# Substitutions in a minibinder against a bacterial VOC domain-containing protein

This site on a bacterial VOC domain-containing protein posed a problem of mixed chemistry. A 69-residue helical minibinder had to cover nonpolar side chains on the target's strands while accommodating nearby charges and polar loops. All structures and binding outcomes described here were computed, not measured.

Target sequence: MENNWKFHHMAVVVRDMDKAVEYCQSLGIVQFQPEFMLDSSTFIDYKVHGKTPNTIDKTRMRFIQIGSFQVELIQPVEGEPICKEFLKNEGEGTHHIAFIVDDLEGETAELVEKGIPVIAKAKIQNGVSFAYFDTRKVGNVIIELMQPAK

Starting binder: SDDAEEELLEIMREAIKEYLEKFPDIEDSNIDDDSSPEEVYDFFSRYLIPYYIANEDFDVLNKVAELLQ

Predicted structure:
Amino acid sequence: MENNWKFHHMAVVVRDMDKAVEYCQSLGIVQFQPEFMLDSSTFIDYKVHGKTPNTIDKTRMRFIQIGSFQVELIQPVEGEPICKEFLKNEGEGTHHIAFIVDDLEGETAELVEKGIPVIAKAKIQNGVSFAYFDTRKVGNVIIELMQPAK
Amino acid sequence: SDDAEEELLEIMREAIKEYLEKFPDIEDSNIDDDSSPEEVYDFFSRYLIPYYIANEDFDVLNKVAELLQ
Repeated sequence: MENNWKFHHMAVVVRDMDKAVEYCQSLGIVQFQPEFMLDSSTFIDYKVHGKTPNTIDKTRMRFIQIGSFQVELIQPVEGEPICKEFLKNEGEGTHHIAFIVDDLEGETAELVEKGIPVIAKAKIQNGVSFAYFDTRKVGNVIIELMQPAK
Repeated sequence: SDDAEEELLEIMREAIKEYLEKFPDIEDSNIDDDSSPEEVYDFFSRYLIPYYIANEDFDVLNKVAELLQ
């Protein structure tokens, strides 16, 4: 069964964004996008492990370009974002790979039918939606699927 | 510099106006010309940057990145 997932980025969880950026710069990486805050107060229908969180979750994020390859640095800063539990359990490192899909609900249903747990999902009020899937059984890497706003 | 900050703020305010025309029903849509620079940066960070990244629309982001350097 083929899919039409379009690669978007690989994400790396770090303990200290500023130090991570300085280190990347020391390696000659210079193509940075502006840092932003992924803030769950902008989410609709936010679920983590099937439950609505009681916290506002905030994660610092910064995209970098390495050739044709896009890397997202992520650092948990408030609440219980899923990268915080990963950082606690796995340490720093590759957290997920992310793909753009045309129909997130349909793709989610297919993965769930295959027995793949949904770690977290939400829709941002800007129309973007995303879900993280526990695909760590092979290679210890989470898959994120994203649907851009139309 | 003050000129760079002024230009950055102007770019963000224009982008927010265009964004709110497209998404007028979001809860935080009361950003206006009287909003502080901090409020503008916060709104841009929470709503526009993730929107631009997910849609792979980097024109505004590249301009902002240049001014932040």

Each round altered the parent, meaning the best binder so far, and was compared with it.

## Round 1: isoleucine 49 to arginine, glutamate 56 to tryptophan

Predicted affinity decreased sharply with this pair, and the binder could not be placed reliably. In the parent, Ile49 lay against the target's Phe36, while Glu56 formed a salt bridge with its Lys6. Placing a charge at a nonpolar contact and removing an ion pair could each have been costly.

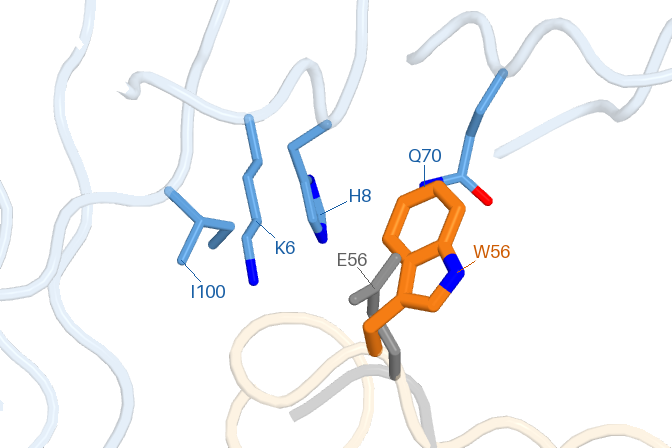
Glutamate 56 to tryptophan near target Lys6, His8 and Ile100, with the old side chain gray, the new one orange and target residues blue. The close-ups each come from a single predicted structure, whose polar contacts are dashed; the text follows the consensus of the predictions, so the two can differ.

## Round 2: tyrosine 19 to tryptophan, arginine 46 to tyrosine

The calculation strongly disfavored these substitutions and settled on no convincing pose. Tyr19, in the first helix, had rested on the target's Asn126. Arg46, in the second, had paired with target Asp39 and hydrogen-bonded to Ser41. Tyrosine cannot supply that positive charge, although the bulkier tryptophan may also have mattered.

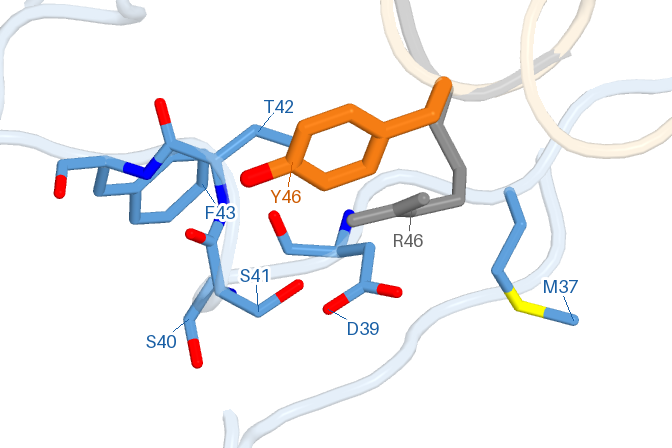
Arginine 46 to tyrosine, overlaid on the parent's pose near target Asp39, Ser41 and Thr42.

## Round 3: alanine 65 to phenylalanine

This third-helix substitution ranked worse. Alanine had touched the target's Pro34; phenylalanine kept that contact and also reached Phe32. The extra contact area did not account for the decline.

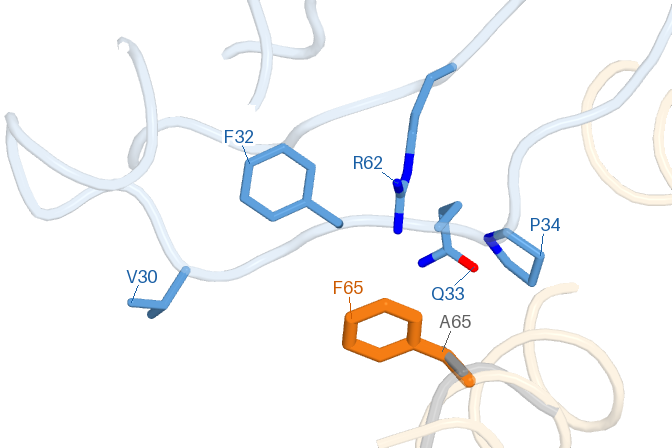
Alanine 65 to phenylalanine beside target Phe32 and Pro34.

## Round 4: phenylalanine 23 to isoleucine, leucine 68 to glutamine

The pair was predicted to be beneficial and became the parent. Loop residue Phe23 had leaned on the target's Asn126, which isoleucine only grazed, and position 68 stayed marginal to target Pro34. The binder's Tyr19 gained a hydrogen bond to the Asn126 backbone, while its Ser45 lost packing against target Phe36. A smaller neighbor may have let Tyr19 settle, but neither substitution could be credited alone.

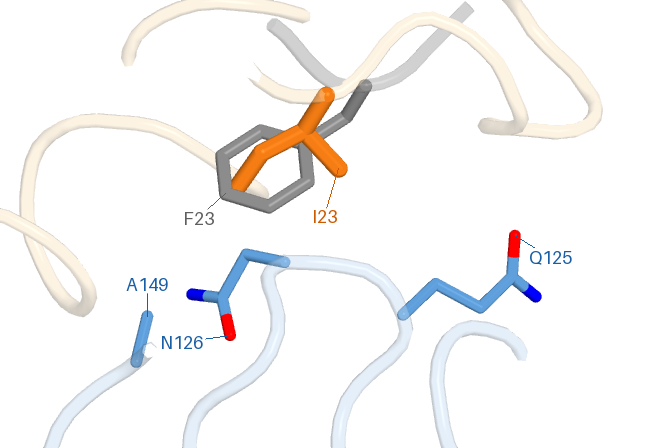
Phenylalanine 23 to isoleucine near target Gln125 and Asn126.

## Round 5: alanine 54 to phenylalanine

Predicted affinity decreased. In the second helix, alanine had touched only the target's Val128, whereas the ring also met His8, Phe63 and Met146. The binder's Tyr19 lost its new hydrogen bond, suggesting that the added bulk shifted the fit.

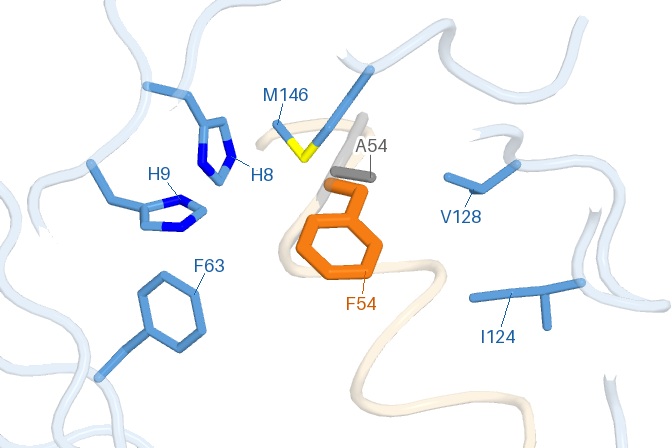
Alanine 54 to phenylalanine among target His8, Phe63, Val128 and Met146.

## Round 6: glutamate 56 to glycine, glutamine 68 to leucine

This combination was disfavored by the calculation. Glycine gave up the loop's salt bridge to target Lys6 and its packing against His8 and Ile100. Leu68, like glutamine, only brushed target Pro34, so the missing glutamate was the likelier cause, though it was not isolated.

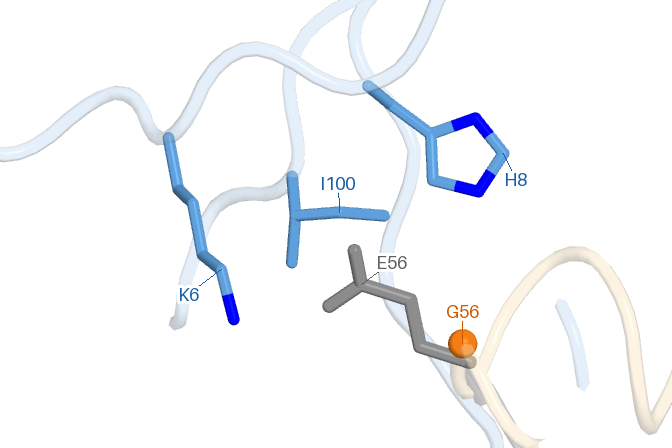
Glutamate 56 to glycine near target Lys6, His8 and Ile100.

## Round 7: arginine 46 to methionine, glutamine 68 to isoleucine

The variant ranked far worse, with no dependable binding pose. Methionine is long like arginine but cannot form a salt bridge with the target's Asp39. Because position 68 was peripheral, the lost charge was the more plausible explanation.

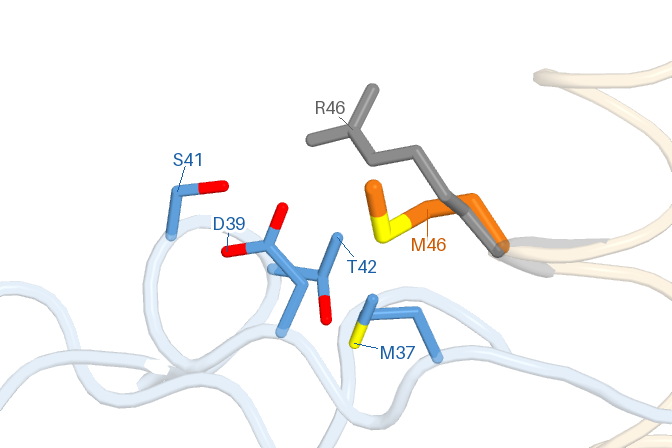
Arginine 46 to methionine, superimposed on the parent's pose near target Asp39, Ser41 and Thr42.

## Round 8: glutamine 68 to methionine

The substitution was predicted to be neutral. Methionine made fuller contact with the target's Pro34, but packing at this end of the binder seemed to be worth little. The parent kept Gln68.

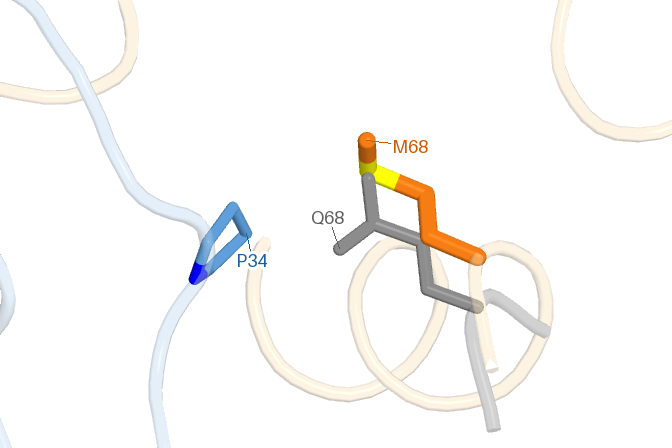
Glutamine 68 to methionine beside target Pro34.

## Round 9: lysine 22 to glutamate, asparagine 55 to arginine

These substitutions were predicted to be tolerated, without gain, and were not kept. Position 22 had no lasting target contact with either charge. At the end of the second helix, Arg55 preserved asparagine's hydrogen bond to the backbone of target Ala149. The binder's Ala54 gained contact with target Pro148, while Tyr19 lost its hydrogen bond.

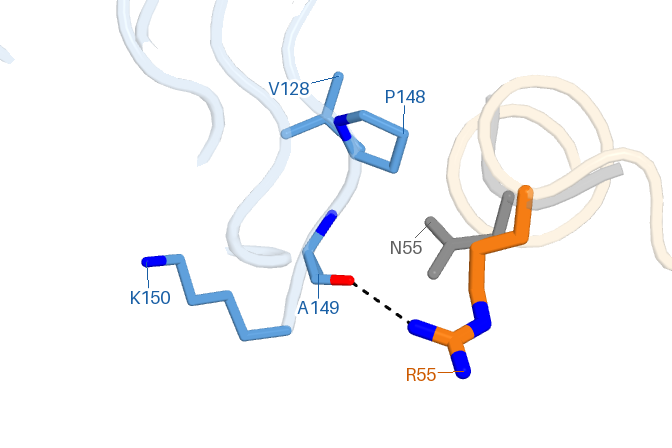
Asparagine 55 to arginine near target Pro148 and Ala149.

## Round 10: tyrosine 51 to glutamine, leucine 61 to glutamate

The pair was predicted to be severely damaging, and the pose became uncertain. Tyr51 had covered the target's Asn126 and Ala149, and Leu61 its Pro34. Polar replacements probably weakened the packing, but their separate effects were unresolved.

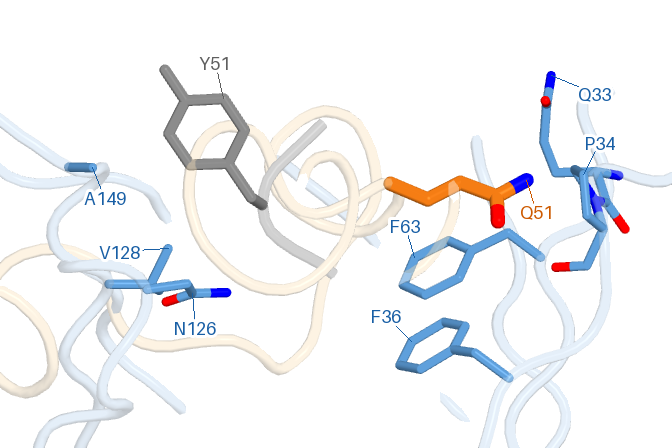
Tyrosine 51 to glutamine, laid onto the parent's pose near target Asn126, Val128 and Ala149.

## Round 11: tyrosine 51 to tryptophan

Predicted affinity was essentially unchanged. Tryptophan held the contact with target Asn126 but not Ala149. The binder's Phe58 gained packing on target Gln70, and its Asn62 lost a hydrogen bond to target Gln33. Either ring appeared adequate, and Tyr51 stayed.

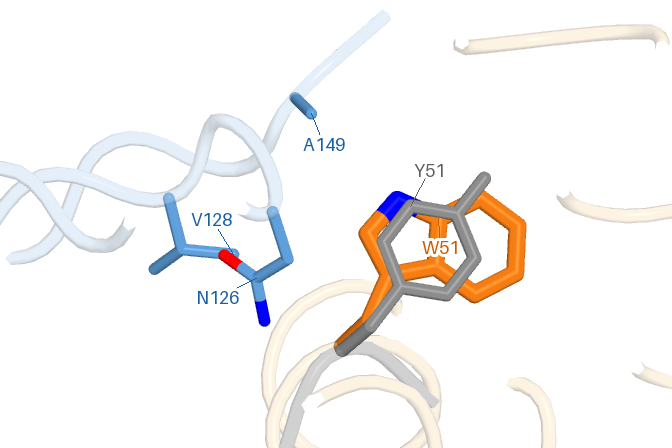
Tyrosine 51 to tryptophan near target Asn126 and Ala149.

## Round 12: isoleucine 49 to aspartate

On its own, this substitution was predicted to be highly deleterious, leaving no credible pose. Isoleucine had offered a hydrocarbon surface to the target's Phe36. A carboxylate there would have had to shed water with little compensation, a cost that may also have applied to the earlier arginine.

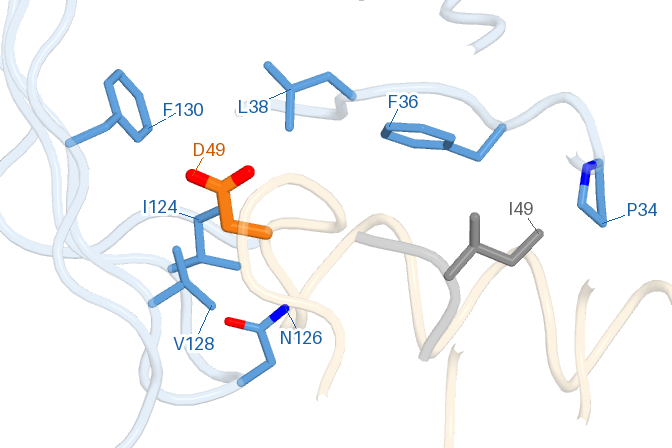
Isoleucine 49 to aspartate, overlaid on the parent's pose near target Pro34 and Phe36.

## Round 13: phenylalanine 58 to tyrosine

Predicted affinity increased, and the variant became the parent. This third-helix ring had skimmed the target's Gln33 and Gln70, and tyrosine also brushed His8. The binder's Ser45 regained packing on target Phe36, and its Asn55 added packing on target Ala149. The hydroxyl may have suited its polar surroundings, although no hydrogen bond from it appeared.

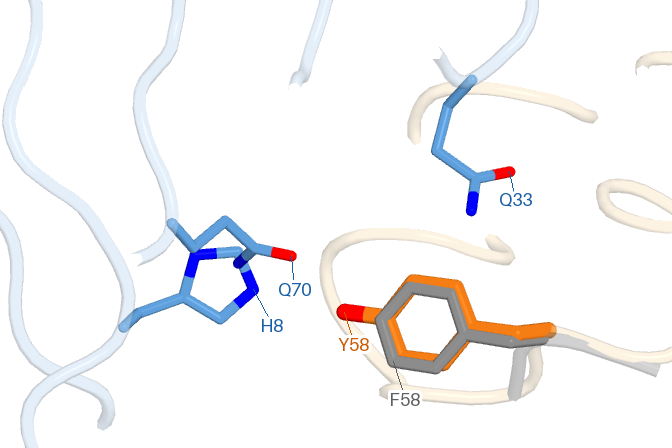
Phenylalanine 58 to tyrosine near target His8, Gln33 and Gln70.

## Round 14: tyrosine 19 to lysine, arginine 46 to tyrosine

Together these ranked worse. Lys19 lost contact with target Asn126, and Tyr46 replaced the salt bridge to target Asp39 with a hydrogen bond. The binder's Tyr47 gained contacts with target Gln125 and Asn126, but its Glu27 and Ser45 lost hydrogen bonds to target Gln125 and Met37, respectively. A pose survived, so losing Arg46 did not always abolish the modelled complex.

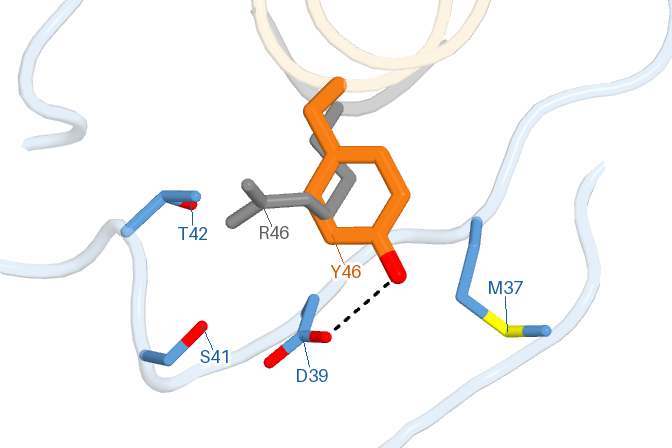
Arginine 46 to tyrosine beside target Asp39, Ser41 and Thr42.

## Round 15: tyrosine 47 to histidine, valine 64 to methionine

The calculation heavily disfavored this pair. Like tyrosine, His47 touched target Thr42 and made a backbone hydrogen bond to Asn126, and position 64 still met target Pro34. Only the packing of binder Arg46 on Thr42 disappeared, too little to explain so large a drop.

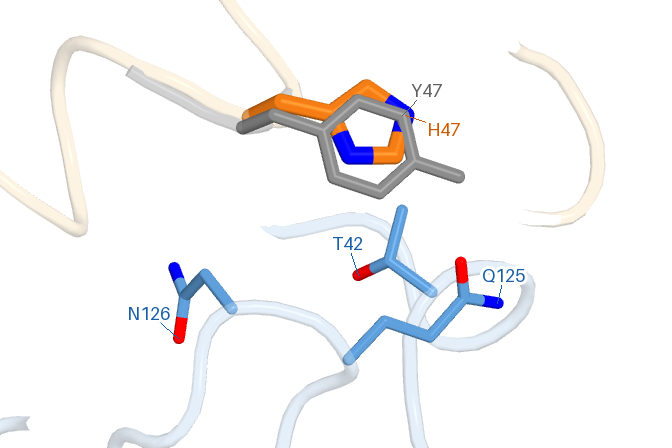
Tyrosine 47 to histidine near target Thr42, Gln125 and Asn126.

## Round 16: isoleucine 53 to methionine

This substitution was predicted to be advantageous and was kept. The second-helix residue retained its backbone hydrogen bond to target His8 and its packing on Phe63, while trading Phe36 for Gln33. The flexible, unbranched side chain may have fitted this space more comfortably.

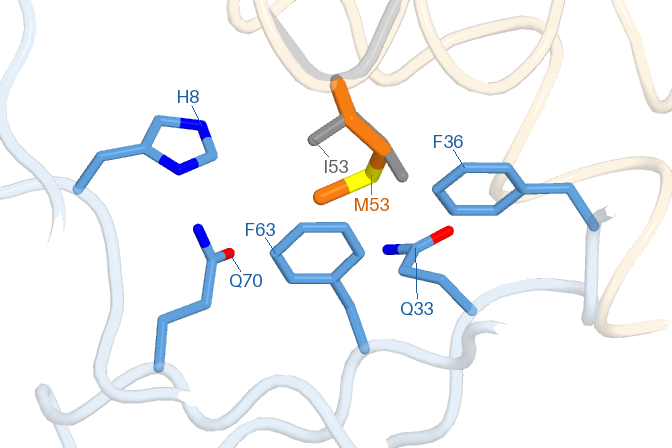
Isoleucine 53 to methionine among target His8, Gln33, Phe36 and Phe63.

## The resulting binder

The best design carried Ile23, Met53, Tyr58 and Gln68. It ranked far better than the starting binder, and its interface was predicted with confidence.

Final binder: SDDAEEELLEIMREAIKEYLEKIPDIEDSNIDDDSSPEEVYDFFSRYLIPYYMANEDYDVLNKVAELQQ

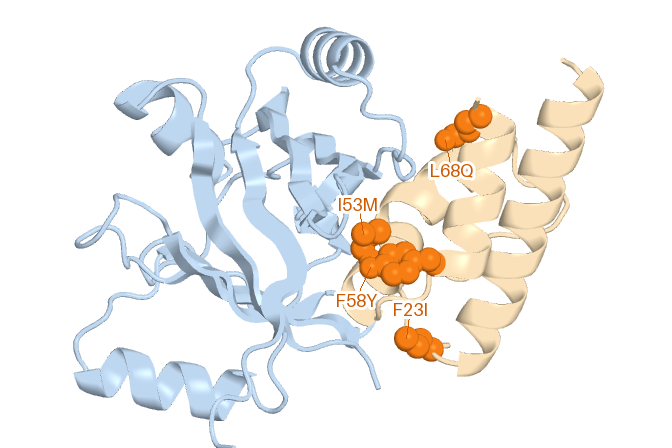
The final complex, with the target pale blue, the binder pale orange and side chains that differ from the start as orange spheres.

## What the predictions favored at this site

The binder's second helix carried most of the modelled interface. The predictions favored nonpolar Ile49 and Pro50 against target Phe36, flexible Met53 against target Phe63, and small Ala54 against target Val128. Binder Leu61 and Val64 covered target Pro34.

Around this core, the preferred designs kept two salt bridges, from binder Arg46 to target Asp39 and from binder Glu56 to target Lys6. They also kept binder Tyr19, Tyr47 and an aromatic residue at 51 along the target's Asn126 loop. Support for the salt bridges, Tyr19, Tyr47 and Leu61 came only from paired substitutions. Tyrosine was favored over phenylalanine at binder position 58, while positions 22, 55 and 68 appeared more permissive.

The clearest things to avoid were charge at binder position 49 and phenylalanine at 54 or 65, where reaching more of the target still lowered predicted affinity.